# Fitting a nanobody to an MPN domain

A protein surface that mixes greasy side chains, charged groups and open backbone poses a chemical problem. A binder must cover the nonpolar parts while giving any polar group it buries a replacement for the water it loses. The site considered here, on an MPN domain-containing protein from Sphingomonas, is built mostly from strands, with loops and a helix alongside.

Target sequence: MVAVAYLDPNRRLLGMRHVAGGRDQVAVSIRRIAADALTFDAVGVVMAHNHPSGDATPSARDLAFTRALAAGLRTLEVVLLDHLVIAGERVTSLRAMGVV

Starting nanobody (VHH): EVQLVESGGGVVQPGGSLRLSCAASGFTFSDNVMYWYRQAAGIERELIASIIPFGLTLYVDSVKGRFTISRDNSENTMYLQMNSLRAEDTGLYYCASNEPENGIYMAGKIDYWGQGTLVTVSS

Backbone model:
């Protein structure tokens, strides 16, 4: 499950893409996120996904995706504000880890 | 048929607290995005907080740190805990929800509104 929230300059929610039922891969591409951000005229993006295993530790793929997403959005003057990995009650912020 | 019913509004002094509730029925509560909007007199409704599946919460800056949105899926109820209330928080508070289109929830396109609950902050 992946959620991507698109925000205006005042951090108001413009829209959100929710992809339910993903098995083992990020179900949303950087291209899709960039297209959504432009469609909403967003300046900020927050992303979240869950790990059903109960382990909120970001995978190597999570880190690589997050870095590529942040870089891609920056060229469009859009900021990736955070990426949250959620496992039950645990939440890992990739911003707090310095990845964003 | 979707129904949203707000409660918990009232009169409170500045610095006080209130907890609003929104009882939901007629849809799968746990899988939907839920919103709190507020409307001051003479102003359009504004989105102030959102909660999505698995607990992602988003707030506008004017309420961040003071308001907490939550949901209890076993009771089909969303809450707004409002602390450190200010006179400018006075208004009608609405819970809201929408249907997605191709996995997209558009915050400006609300399909279901409650009737609203009045919050008055005055000394």
């Amino acid at each position: 499950m992946v959620a991507v929230a698109y925000l205006d300059p005042n951090r108001r929610l413009l829209g959100m893409r929710h992809v339910a039922g993903g098995r083992d891969q990020v179900a949303v591409s950087i291209r899709r996120i960039a297209a959504d951000a432009l469609t909403f005229d967003a300046v900020g993006v927050v992303m979240a996904h869950n790990h059903p295993s109960g382990d909120a530790t970001p995978s190597a793929r999570d880190l690589a995706f997050t870095r590529a997403l942040a870089a891609g959005l920056r060229t469009l003057e859009v900021v990736l504000l955070d990426h949250l990995v959620i496992a039950g009650e645990r939440v890992t912020s990739l911003r707090a880890m310095g990845v964003v | 048929e979707v129904q949203l019913v707000e409660s918990g509004g009232g009169v409170v002094q500045p610095g006080g607290s209130l907890r609003l509730s929104c009882a939901a029925s007629g849809f799968t509560f746990s899988d939907n995005v839920m919103y709190w909007y507020r409307q001051a007199a003479g102003i359009e409704r504004e989105l102030i907080a959102s909660i999505i599946p698995f607990g992602l919460t988003l707030y506008v800056d004017s309420v961040k740190g003071r308001f907490t949105i939550s949901r209890d899926n076993s009771e089909n109820t969303m809450y707004l805990q409002m602390n450190s209330l200010r006179a400018e928080d006075t208004g009608l508070y609405y819970c809201a929800s929408n249907e997605p289109e191709n996995g997209i929830y558009m915050a400006g396109k609300i399909d279901y509104w409650g009737q609203g609950t009045l919050v008055t902050v005055s000394s």

All structures are computed, and every effect on binding comes from a calculation on the modelled interface, with nothing measured. Residues are numbered sequentially along each chain, without an antibody numbering scheme.

The starting nanobody works mainly through its CDR2 and CDR3 loops. CDR2 rests on largely nonpolar target residues, while CDR3 runs along the target strand from Leu14 to His18 and reaches the helix residue Phe40. Each round makes substitutions in the current lead, the best design so far, and is judged against it.

## Round 1: L56K+G108P

What happens with lysine at CDR2 position 56 and proline at CDR3 position 108?

Prediction: The pair is predicted to weaken binding greatly, and the starting design remains the lead. Binder Leu56 originally grazes target Val46 and Leu84, and binder Gly108 grazes target Leu14. The variant cannot be placed reliably. A charge beside nonpolar residues or a stiffened loop could each be responsible.

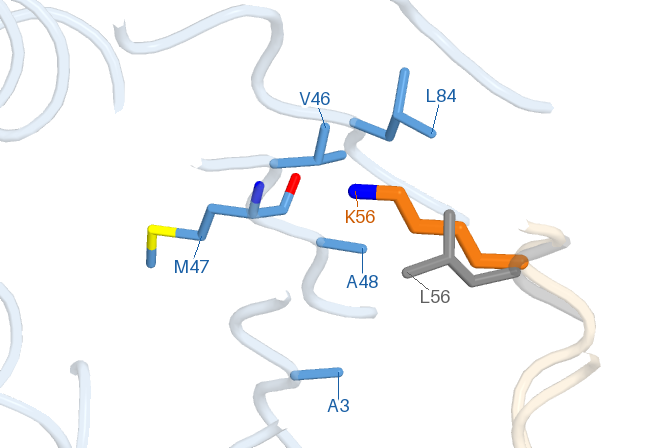
L56K laid onto the earlier pose, with the old side chain gray, the new one orange, and target residues including Val46 and Leu84 blue. Here and below, any dashes link polar atoms that lie close in one sampled model; the text counts only contacts that most of the models share.

## Round 2: F54S+I104Y

How does the nanobody fare with serine at CDR2 position 54 and tyrosine at CDR3 position 104?

Prediction: This variant is expected to be a much weaker binder and is dropped. In the lead, Phe54 lies against target Met1, Ala3, Ala48 and Ile86, and binder Ile104 against target Arg17 and Phe40. No dependable complex emerges for the variant. Serine may leave the first patch uncovered and tyrosine may crowd the second, but their effects are not separated.

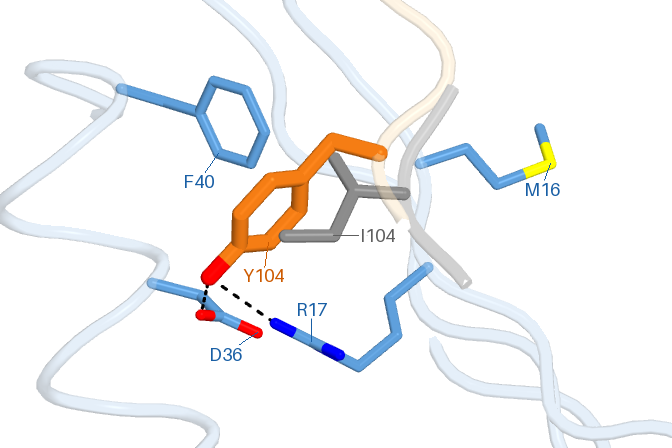
I104Y with target Met16, Arg17, Asp36 and Phe40.

## Round 3: F54M

What follows when methionine replaces the ring of binder Phe54?

Prediction: Binding is predicted to stay about the same, so phenylalanine is retained. Met54 covers the same target residues and also reaches Val2, His49 and Asn50. The patch apparently accepts a large nonpolar side chain whether or not it is aromatic.

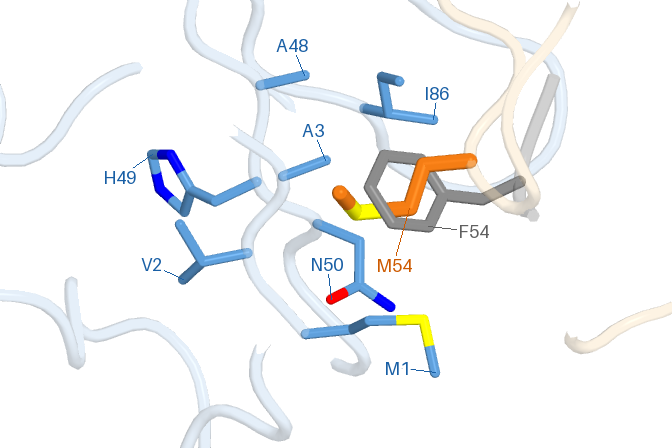
F54M among target residues including Met1, Ala3, Ala48 and Ile86.

## Round 4: A107P

What does proline do in place of Ala107 in the binder's CDR3?

Prediction: Little change in binding is expected, and alanine stays. Ala107 touches target Leu13 and Leu14 and forms a backbone hydrogen bond with Leu14. Proline, which has no amide hydrogen, keeps only the Leu13 contact. Its rigidity may offset the lost bond, though the contacts alone do not explain the tie.

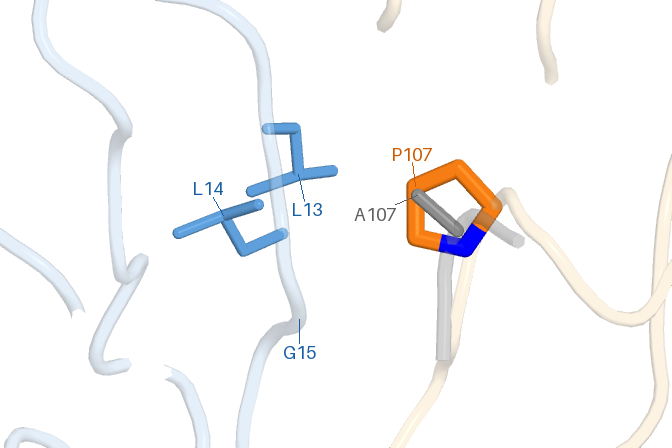
A107P with target Leu13, Leu14 and Gly15.

## Round 5: T57A

Does trimming the binder's CDR2 residue Thr57 to alanine matter?

Prediction: T57A is predicted to improve binding and joins the current lead. Neither residue has a lasting contact with the target, but nearby binder Phe54 gains one with target His49. The benefit is probably indirect, perhaps a shift in how CDR2 settles.

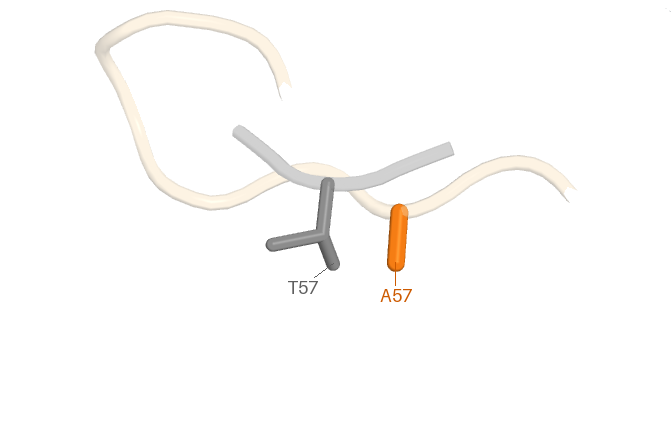
T57A, with no target residue near enough to be drawn.

## Round 6: F54A

What if binder Phe54 is shortened to alanine?

Prediction: F54A is predicted to impair binding severely and is set aside. The lead's ring covers target Met1, Ala3, Ala48, His49, Asn50 and Ile86, whereas the alanine variant finds no convincing position on the target. Since methionine is tolerated, the likely requirement is nonpolar bulk, which a methyl group cannot supply. The same shortfall could account for round 2.

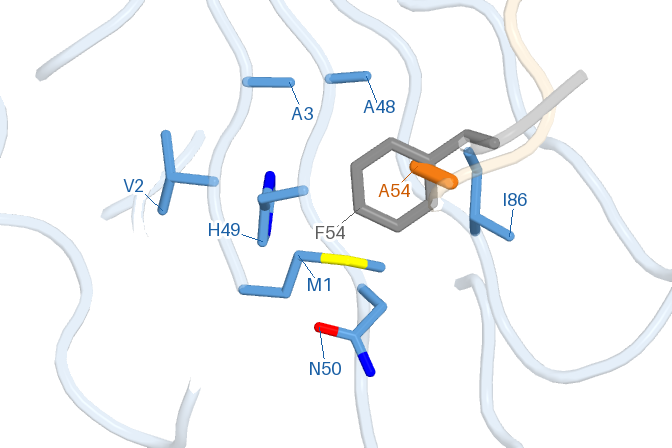
F54A among target residues including Met1, Ala3, Ala48, His49 and Ile86.

## Round 7: M106R

How does arginine compare with methionine at CDR3 position 106?

Prediction: The arginine variant is expected to be a stronger binder and becomes the current lead. Binder Met106 rests against target Phe40, while Arg106 only brushes target Leu14, Gly15 and Phe40. These lighter contacts do not explain the gain. One possibility is that the position is partly exposed to water, which would suit a charged tip.

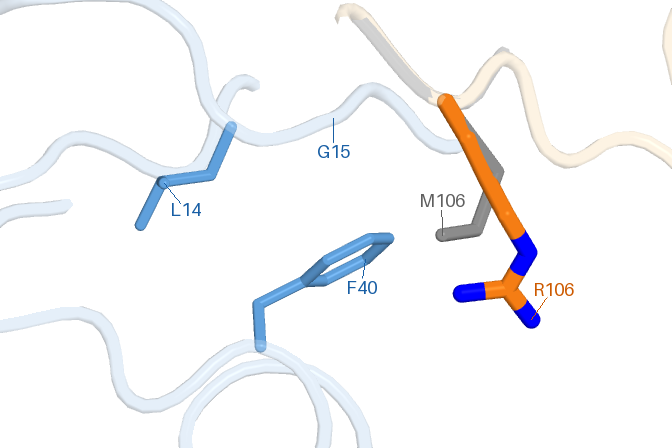
M106R with target Leu14, Gly15 and Phe40.

## Round 8: P53Q+L58Y

What comes of placing glutamine at position 53 and tyrosine at position 58 of CDR2?

Prediction: Together they are predicted to diminish binding, and neither is kept. Binder residue 53 moves from target Met16 to Met1, and Tyr58 adds target Ala5 to leucine's contacts with Leu7 and Leu13. Elsewhere, binder Leu56 trades target Val46 for Leu84, and binder Ala107 loses target Leu13. The interface seems to shift, which could reflect either the missing proline or the bulkier tyrosine.

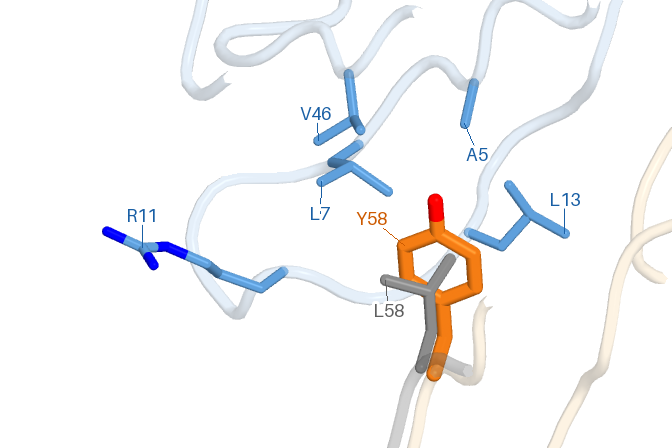
L58Y among target residues including Ala5, Leu7 and Leu13.

## Round 9: I104R

What is the effect of arginine in place of the binder's CDR3 residue Ile104?

Prediction: I104R is predicted to weaken binding, so the lead is unchanged. Arg104 keeps isoleucine's contacts with target Arg17 and Phe40 and adds a salt bridge to target Asp36, while binder Ser50 gains contact with target Leu13. However, the new positive charge sits close to that of Arg17. The repulsion plausibly outweighs the salt bridge, so a charge has to be judged against all its neighbours.

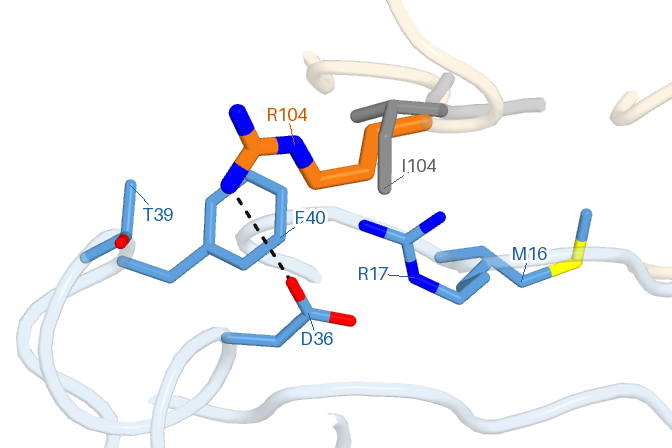
I104R among target residues including Arg17, Asp36 and Phe40.

## Round 10: N102G

What happens when the binder's CDR3 residue Asn102 loses its side chain?

Prediction: N102G is predicted to leave binding essentially unchanged and is not adopted. In the current lead, Asn102 only skims target Arg17, and Gly102 hydrogen-bonds to that residue through its own backbone. The asparagine side chain appears to contribute little.

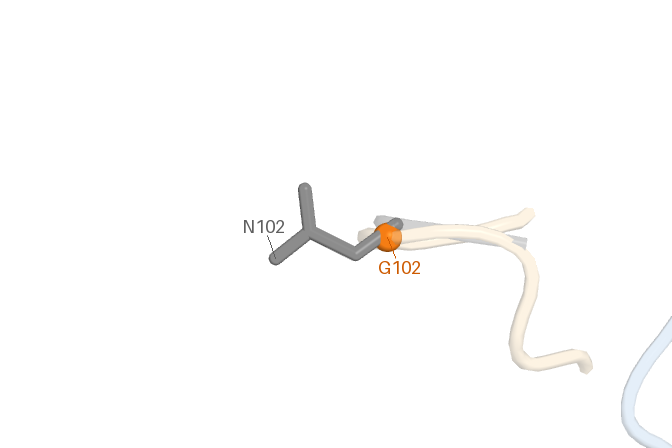
N102G, with no target residue close enough to appear.

## Round 11: A107M

How does methionine fare at binder position 107?

Prediction: A107M is predicted to diminish binding sharply, and alanine is retained. Met107 preserves the contacts with target Leu13 and Leu14, including the backbone hydrogen bond. Farther away, binder Asp31 loses target His18 and binder Leu56 gains target Leu84. The local contacts do not explain so large a loss. Given that compact proline is tolerated, a long side chain may push the nanobody out of its preferred seating.

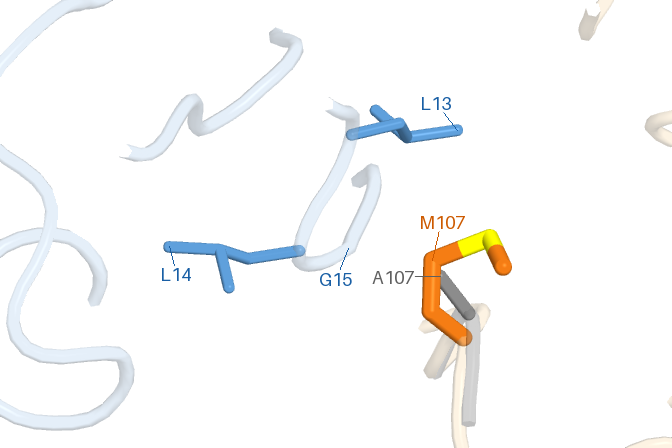
A107M with target Leu13, Leu14 and Gly15.

## Round 12: R106L

What if binder Arg106 becomes leucine?

Prediction: The result is expected to be a weaker binder, so arginine stays. Leu106 sits against target Phe40, much as methionine does, whereas arginine makes only glancing contacts. Both nonpolar residues rank below arginine, which suggests that greasy contact with Phe40 is not the main need at this position.

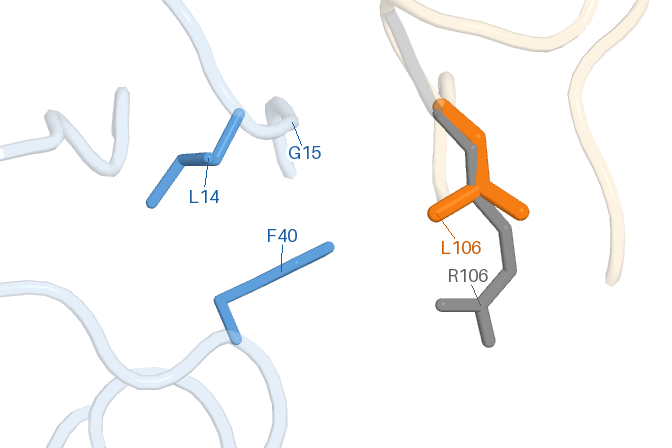
R106L with target Leu14, Gly15 and Phe40.

## Round 13: L58S+I104V

What results from serine at CDR2 position 58 together with valine at CDR3 position 104?

Prediction: The pair is predicted to boost binding greatly, and both substitutions enter the current lead. Binder Leu58 leans on target Leu7 and Leu13, whereas Ser58 meets target Arg12 and hydrogen-bonds to the backbone of Leu13. Binder Val104 keeps the contacts with target Arg17 and Phe40, and binder Phe54 loses target Asn50. A hydroxyl that satisfies a backbone group is an attractive explanation, but neither substitution is tested alone, so the credit belongs to the pair.

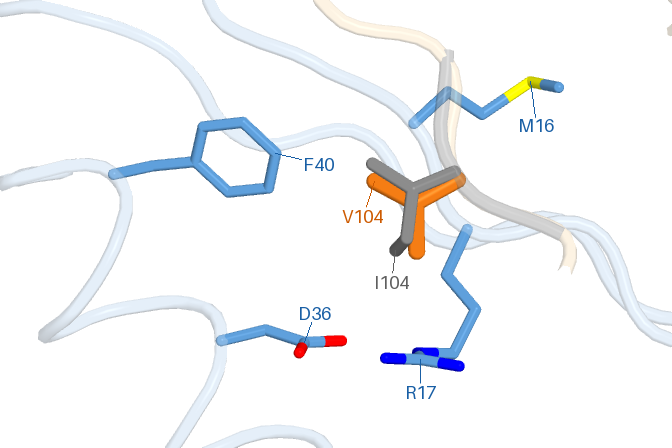
I104V with target Met16, Arg17, Asp36 and Phe40.

## Round 14: S58N

How does asparagine compare with serine at binder position 58?

Prediction: S58N is predicted to impair binding, and serine remains. Asn58 hydrogen-bonds to the backbone of target Arg11, giving up serine's bond to Leu13 and its contact with Arg12. Binder Phe54 also regains target Asn50. Polarity alone seems insufficient here, and serine's shorter reach probably gives a better geometry.

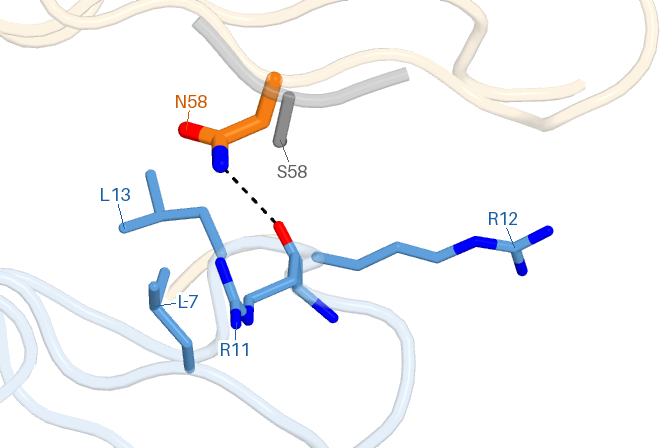
S58N with target Leu7, Arg11, Arg12 and Leu13.

## Round 15: N98S+Y105P

What do serine at position 98 and proline at position 105 do to CDR3?

Prediction: The combination is predicted to weaken binding drastically and is discarded. Binder Asn98 has no persistent target contact, but Tyr105 lies against target Met16 and pairs with it backbone to backbone. The variant yields no trustworthy bound arrangement. Proline is the likelier cause, since it removes the aromatic ring and cannot donate a backbone hydrogen bond, although an effect of N98S on loop shape cannot be excluded.

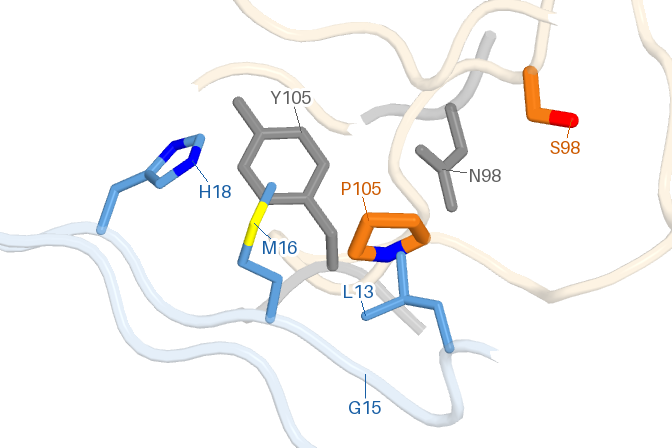
N98S+Y105P with target Leu13, Gly15, Met16 and His18.

## Round 16: V104L

What changes when binder Val104 is lengthened to leucine?

Prediction: Predicted binding is about level, and valine stays. Both side chains lie against target Arg17 and Phe40. A modest aliphatic residue seems to suit the phenyl ring and the hydrocarbon part of arginine, with some freedom in its exact shape.

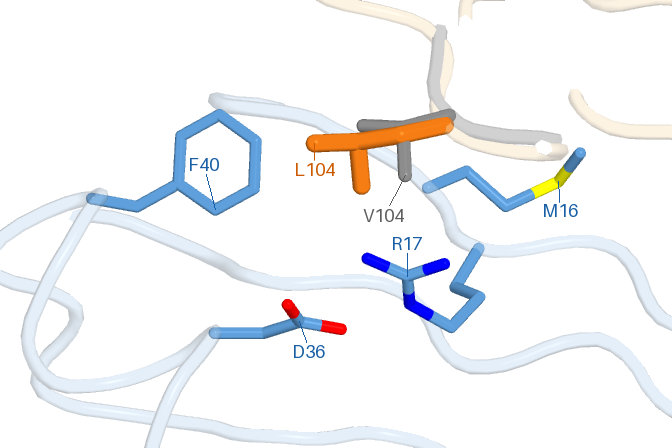
V104L with target Met16, Arg17, Asp36 and Phe40.

## Round 17: S30M

What does methionine do in place of Ser30 in the binder's CDR1?

Prediction: No appreciable change in binding is expected, and serine is kept. Either residue makes only fleeting contact with target Met1. The position probably lies too far out on the rim for added nonpolar surface to be buried.

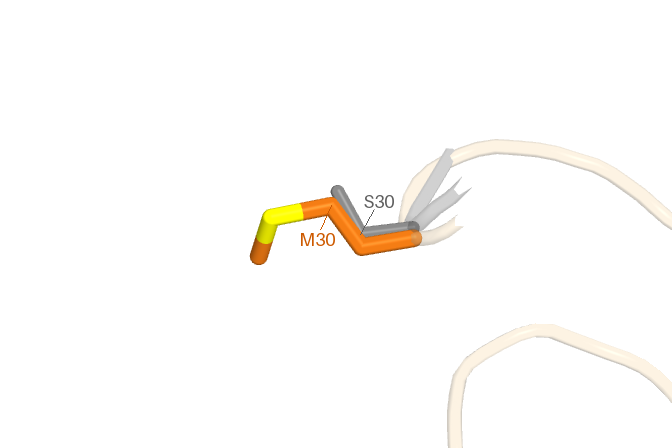
S30M, with no target residue near enough to be shown.

## What this target wants from a binder

The best design overall is the lead from round 13, which carries T57A+L58S+I104V+M106R. It is expected to be a much stronger binder than the start, and its interface is modelled with confidence.

Final nanobody: EVQLVESGGGVVQPGGSLRLSCAASGFTFSDNVMYWYRQAAGIERELIASIIPFGLASYVDSVKGRFTISRDNSENTMYLQMNSLRAEDTGLYYCASNEPENGVYRAGKIDYWGQGTLVTVSS

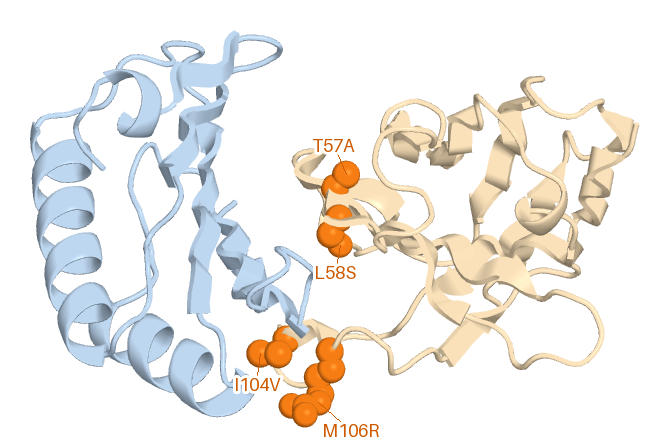
The whole final complex, with the target pale blue, the binder pale orange, and the side chains that differ from the start as orange spheres.

In CDR2, the predictions favor a large nonpolar side chain at position 54, phenylalanine or methionine, over target Met1, Ala3, Ala48 and Ile86. Binder Ile52, Pro53 and Leu56 extend that cover to target Leu13, Met16 and Val46. Alanine is preferred to threonine at binder position 57. At 58, serine reaches the backbone of target Leu13 and is preferred to asparagine.

In CDR3, the favored design pairs the backbones of binder Gly103, Tyr105 and Ala107 with target His18, Met16 and Leu14, respectively. The predictions favor a modest aliphatic residue at 104 beside target Arg17 and Phe40, arginine over methionine or leucine at 106, and a compact residue at 107. Binder positions 30 and 102 are indifferent to the substitutions tried.

The predictions argue against a tiny side chain at binder position 54, a positive charge at 104 and a long side chain at 107. Proline at 105 or 108, lysine at 56, glutamine at 53 and tyrosine at 58 or 104 also call for caution, though each appears only within an unfavorable pair.